User: A loop histidine marks the site this nanobody addresses on UPF0102 protein D0544_09950, from Pseudomonadota.

Target: MRWILKQKFNRGQLAENQALSFLQRQGLHLLTRNYAWRGGELDLVMETEGTIVFVEVRQRTSACYGTAQESLSSHKRQRLIQCAQHYLQTQQLCHKPCRFDVLAANGKPRSGQFDFDWIQNAITL

Starting nanobody: EVQLVESGGGLVQPGGSLRLSCAASGRTFSIYATGWFRQAPGQEREFVALIQWSTGITDYSDSAKGRFTISRDNAKNTVYLQMNSLKPEDTGVYFCAAKTGYFNAFEYWGQGTQVTVSS

The two are predicted to dock like this:
């Protein structure tokens, strides 16, 4: 259990760190990262031009995974939404517009660097 | 569409009180939340308070907590901001605003009402 969690944390952290750098180069500002509440987690919470941007960082492992997981995506969506609402209320940001983005990380062989596909408004509410 | 009209502004001494009103008309069934914002001369508009219409859940800025109360009269489609212990720093134009969803921007705005706190 602990060894598996440690492995996932290390790989997820590398992709997340590069995702943060990518978004900062696009002009977004970091508010917080790895915010967790009641089984939901926000990977990166960013801000741009008064809009709060919740970013989920995904490593691409299978192209068909996204199409075959609609029901699982719905439960994860609800936890993400509830976690985002808790964050906004706790930080007194409920008056700000928000969106949910996905940053899909594509690993390069032998370099350890990721390319990103940035899907803005990927989670429709 | 939604129309919002503020009232209740005026001149008051430090430590005094004012009650602002925001009357909503039009497609009011689409309103998710009403908020109050304020703007002093030469400053950016800042959040003061909001109330969600169906749940009654409220949120306040740090400057408003403990002094201001937002409330809603369900029968009149009217939202109030009770402002107590007013300070010169509270001076500005107060705007009522409404949004149609939790994550949406505030889309509808009133013309504003002036609040001046001066001795």
């Amino acid at each position: 259990m602990r060894w598996i969690l440690k492995q996932k944390f290390n790989r997820g952290q590398l992709a997340e760190n590069q995702a943060l750098s990518f978004l900062q180069r696009q002009g977004l500002h970091l508010l917080t990262r790895n915010y967790a509440w009641r089984g939901g987690e926000l990977d990166l919470v960013m801000e741009t031009e008064g809009t709060i941007v919740f970013v989920e960082v995904r490593q691409r492992t299978s192209a068909c995974y996204g199409t075959a997981q609609e029901s699982l995506s719905s439960h994860k969506r609800q936890r993400l939404i509830q976690c985002a609402q808790h964050y906004l209320q706790t930080q007194q940001l409920c008056h700000k517009p928000c969106r949910f983005d996905v940053l899909a990380a594509n690993g390069k062989p032998r370099s350890g660097q990721f390319d990103f596909d940035w899907i803005q408004n990927a989670i429709t509410l | 569409e939604v129309q919002l009209v503020e009232s209740g502004g005026g001149l008051v001494q430090p430590g005094g009180s004012l009650r602002l009103s925001c009357a909503a008309s039009g497609r009011t069934f689409s309103i998710y939340a009403t908020g109050w914002f304020r703007q002093a001369p030469g400053q950016e508009r800042e959040f003061v308070a909001l109330i969600q219409w169906s749940t009654g859940i409220t949120d306040y800025s740090d400057s408003a907590k403990g002094r201001f109360t937002i409330s809603r009269d369900n029968a009149k489609n009217t939202v109030y901001l009770q402002m107590n212990s007013l300070k010169p720093e509270d001076t500005g134009v107060y705007f009522c605003a409404a949004k149609t969803g939790y994550f949406n921007a505030f889309e509808y705005w009133g013309q504003g009402t002036q609040v001046t706190v001066s001795s």

How do they meet?

Advisor: Every structure and outcome here is computed, not measured. Numbering runs sequentially along each chain, without an antibody scheme. That histidine, target H95, lies against binder F37, F47, L50 and F106. In CDR3, binder F103 fills a pocket of target I81, A84, Q85, L88, C98, F100 and L125, and its backbone hydrogen-bonds to that of C98.

User: Binder T58, in CDR2, has no steady contact. What's the verdict on T to Y at position 58?

Advisor: No real change in predicted binding. The tyrosine finds no lasting partner either, and the starting design remains the parent sequence.

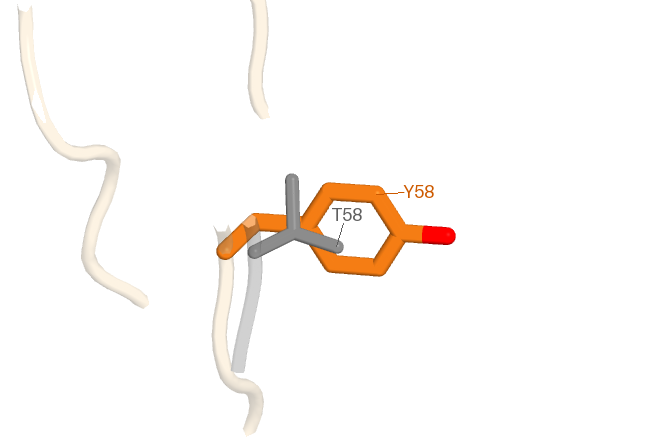
T to Y at position 58, with the old side chain gray and the new orange; target residues, blue in other close-ups, are too distant to appear. In every panel, a dashed line is a polar contact in that particular model; the description keeps to bonds found in a majority of the models.

User: Does F to I at position 103, in that pocket, make the association less stable?

Advisor: Yes, it is predicted to be far less stable. No reliable pose emerges, but a shorter, branched side chain probably cannot fill the ring's space.

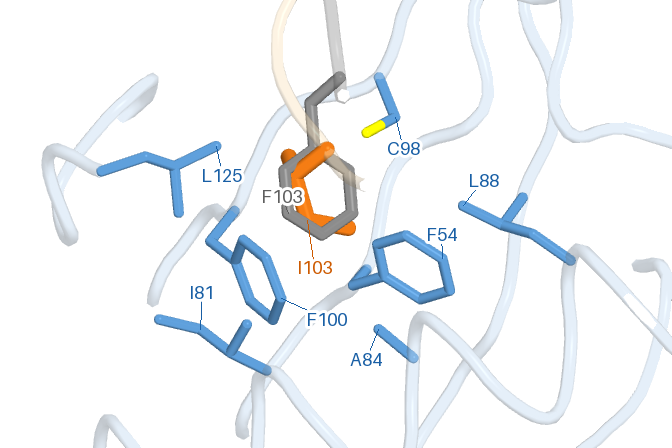
F to I at position 103, with target I81, L88 and F100.

User: With F to Y at position 103, in the same pocket, is binding tighter or looser?

Advisor: Much looser, the predictions say, and the placement is uncertain. Tyrosine adds only a hydroxyl, which this largely hydrophobic pocket may have neither room nor a partner for.

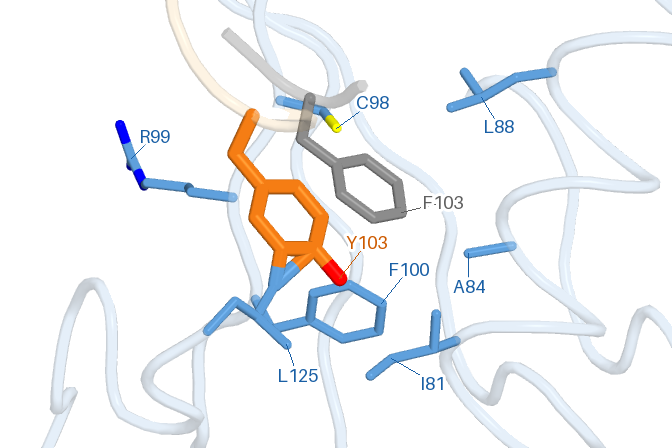
F to Y at position 103, with target A84, L88 and F100.

User: Binder K99, in CDR3, hydrogen-bonds to the backbone of target C94. Does K to G at position 99 undermine the parent sequence?

Advisor: Yes, predicted binding falls sharply, with no dependable pose. Glycine cannot make that side-chain bond and may also loosen CDR3.

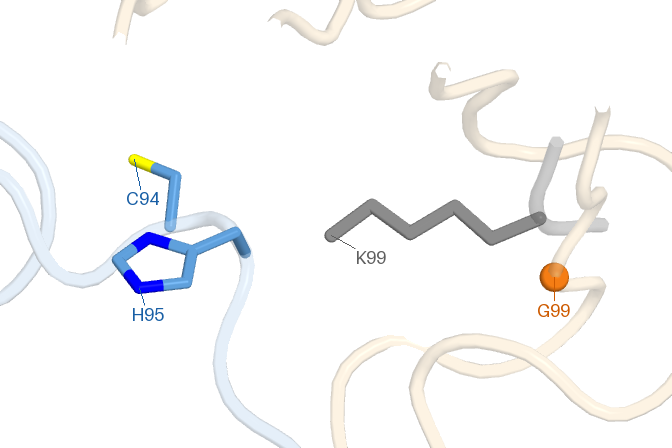
K to G at position 99, with target C94 and H95.

User: Binder L50 rests against target C94 and H95, while binder Y102 touches target Q85 and hydrogen-bonds to its backbone. What's the verdict on L to W at position 50 with Y to D at position 102?

Advisor: Much weaker predicted binding. The candidate cannot be placed with confidence. Tryptophan may crowd the target loop, or aspartate may forfeit the ring's packing; the effects cannot be separated.

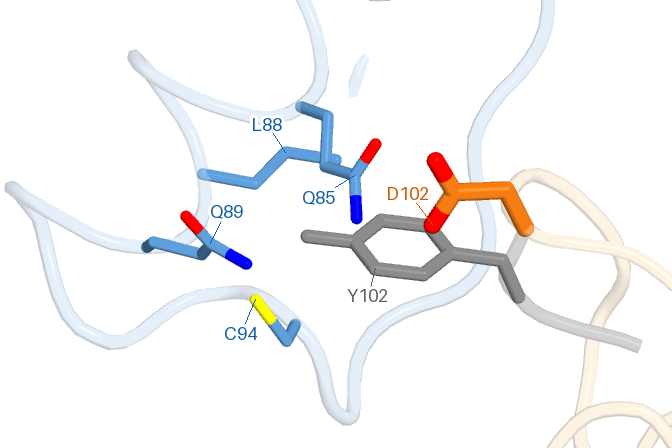
Y to D at position 102, with target Q85, L88 and C94.

User: Binder D59, in CDR2, grazes target Q92, L93 and C94. Does D to N at position 59 destabilize the association?

Advisor: No, the modelled association becomes more stable, and this candidate becomes the parent sequence. N59 settles against target C94, perhaps because a neutral amide is easier to bury there than a charge.

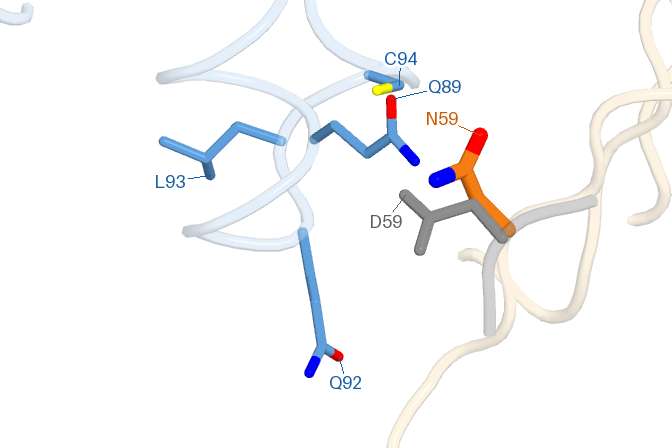
D to N at position 59, with target Q92, L93 and C94.

User: Binder I57 has no steady contact, and binder N104 only brushes target K96 and P97. Does I to L at position 57 with N to D at position 104 tighten or loosen binding?

Advisor: It is predicted to tighten, and both changes carry forward. L57 just reaches target Q89, while D104 keeps the same faint contacts. Binder N59 now packs against and hydrogen-bonds to target Q92, which also bonds to the backbone of binder Y60. Better CDR2 seating or attraction to target K96 might help, but neither change is isolated.

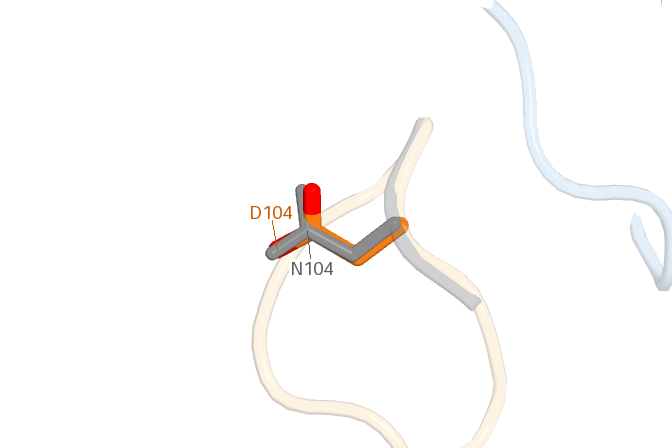
N to D at position 104, with no target residue near enough to draw.

User: Binder Y32, in CDR1, has no lasting contact, and binder F106 touches target H95. Does Y to F at position 32 with F to M at position 106 undermine the parent sequence?

Advisor: No, it builds on its predicted binding, and both changes are kept. F32 still lacks a steady partner, and M106 retains target H95, which binder F37 meets again. Binder L57 packs against target Q89, and binder N59 trades its hydrogen bond to target Q92 for one to Q89. Flexible methionine may fit the histidine better, though either change could be responsible.

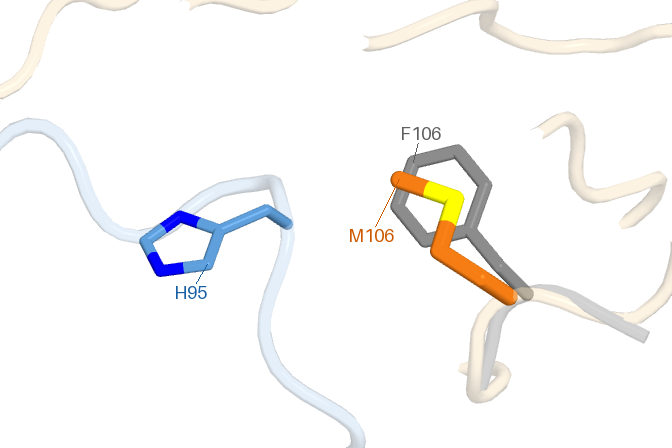
F to M at position 106, with target H95.

User: Binder K99 bonds to target C94, and binder F103 fills the pocket. What's the verdict on K to A at position 99 with F to Y at position 103?

Advisor: Far weaker computed binding, without a trustworthy pose. Tyrosine alone is already costly here, and alanine cannot supply the lysine's bond.

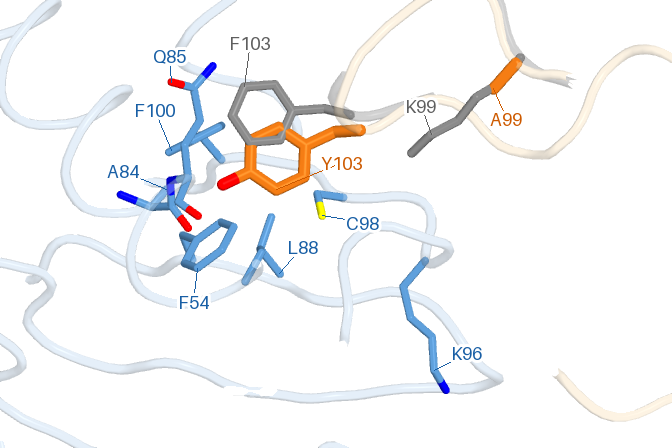
K to A at position 99 and F to Y at position 103, laid onto the parent's pose, with target L88, K96 and F100.

User: Binder N59 touches target Q92 and C94, hydrogen-bonding to Q89 and the C94 backbone. Does N to T at position 59 make the association less stable?

Advisor: Yes, predicted stability drops. T59 keeps only the Q92 contact; binder Q52 and L57 lose target Q89, and binder Y102 loses target C94. Threonine seems too short to replace the bridging amide.

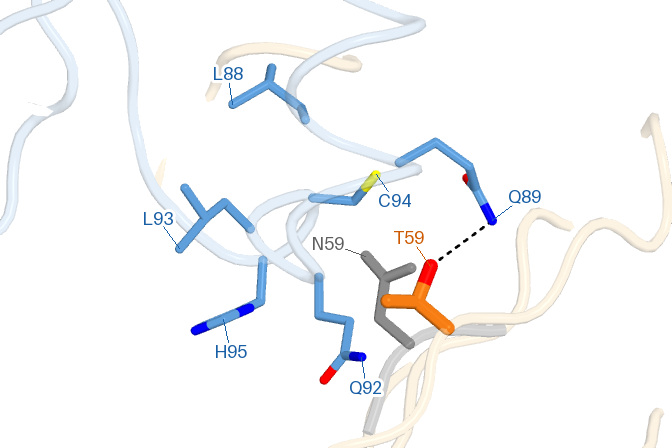
N to T at position 59, with target Q89, Q92 and C94.

User: Binder L57 leans on target Q89, and binder F103 occupies the pocket. Is binding tighter or looser with L to M at position 57 and F to L at position 103?

Advisor: Far looser, as modelled. M57 keeps Q89, but L103 loses target I81, A84, Q85 and L88, the pocket's helical wall. Binder N59 also exchanges its bonds to target Q89 and C94 for one to Q92. An underfilled pocket is plausible, though M57 may contribute.

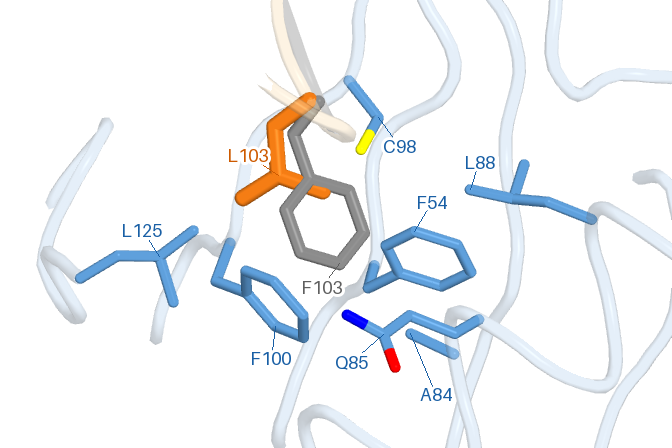
F to L at position 103, with target A84, L88 and F100.

User: Binder Y102 contacts target Q85, L88 and C94, beside the pocketed F103. Does Y to E at position 102 with F to N at position 103 undermine the parent sequence?

Advisor: Yes, expected binding suffers greatly. E102 touches and hydrogen-bonds to target Q85 alone, N103 keeps only target C98 and L125, and binder Q52 loses its bond to target Q89. Two smaller, polar side chains probably sacrifice too much hydrophobic packing.

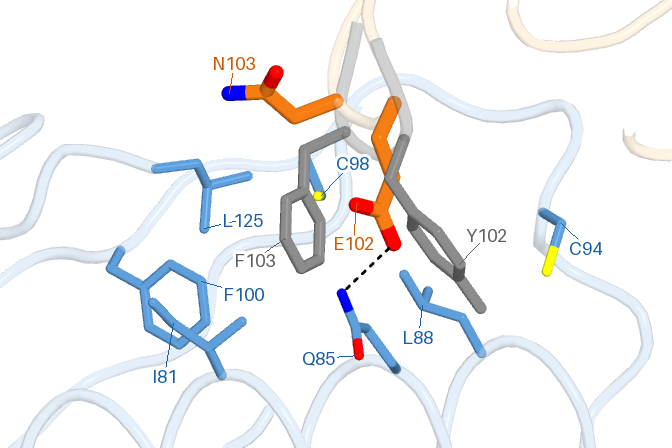
Y to E at position 102 and F to N at position 103, with target Q85, L88 and C98.

User: Does F to M at position 103, replacing the pocket's ring, destabilize the association?

Advisor: Yes, it is predicted to be less stable. M103 holds target C98, F100 and L125 but loses the helical wall, and binder M106 leaves target H95. Binder N59 and K99 gain bonds to the backbones of target Q89 and K96, respectively, without making up the loss. Methionine probably mimics the ring only partly.

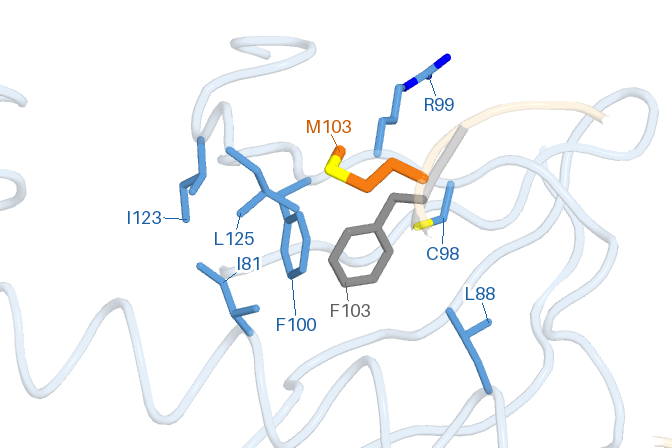
F to M at position 103, with target C98, F100 and L125.

User: Binder F103 spans the pocket, and binder D104 skims target K96 and P97. Is the association less stable with F to L at position 103 and D to N at position 104?

Advisor: Yes, much less stable in the predictions. N104 skims the same residues, L103 again misses the helix, and binder N59 again swaps its bonds to target Q89 and C94 for Q92. The recurrence points toward leucine without isolating it.

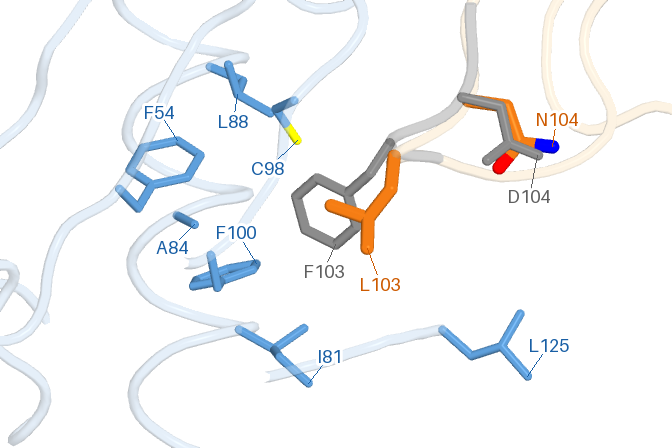
F to L at position 103 and D to N at position 104, with target I81, L88 and F100.

User: Binder L50 touches target C94 and H95, and binder F103 sits in the pocket. Does L to D at position 50 with F to Y at position 103 bind more tightly or loosely?

Advisor: Far more loosely, by prediction, leaving no reliable pose to inspect. Tyrosine could account for that, though burying a charge at position 50 may add to it.

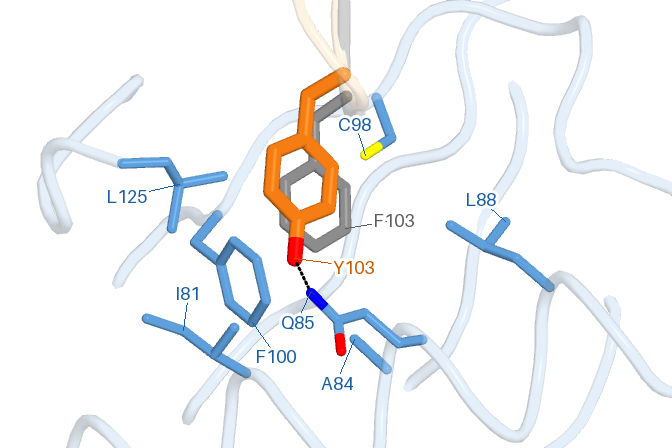
F to Y at position 103, with target Q85, L88 and F100.

User: Which design is best overall, and what does this target want?

Advisor: The best carries F32, L57, N59, D104 and M106. It is predicted to bind far better than the start, with a confidently modelled interface.

Final nanobody: EVQLVESGGGLVQPGGSLRLSCAASGRTFSIFATGWFRQAPGQEREFVALIQWSTGLTNYSDSAKGRFTISRDNAKNTVYLQMNSLKPEDTGVYFCAAKTGYFDAMEYWGQGTQVTVSS

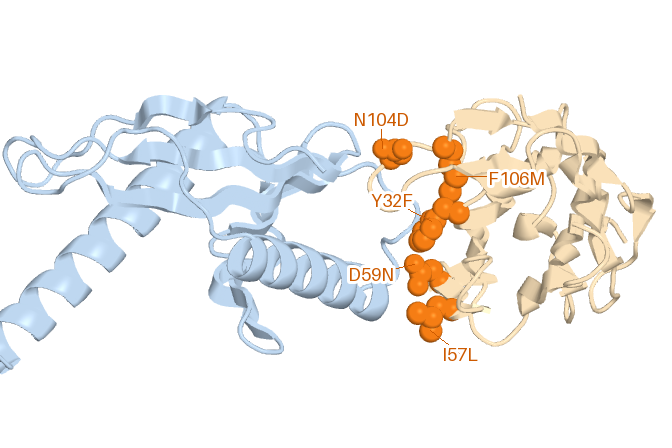
The whole final complex, target pale blue and binder pale orange, with side chains that differ from the start as orange spheres.

The predictions favor phenylalanine at binder position 103, spanning the pocket from helix to strand, and lysine at 99, bonding to the backbone of target C94. They favor asparagine at 59, linking target Q89, Q92 and C94, over aspartate or threonine.

Evidence from paired changes is less certain, but supports an aromatic binder Y102 against the target helix, hydrophobic L50 and M106 around target H95, and L57 beside target Q89. Contacts alone do not explain any benefit from binder F32 or D104, and position 58 tolerates tyrosine. Above all, the predictions favor keeping the lysine at 99 and avoiding aliphatic, polar or hydroxyl-bearing replacements for the ring at 103.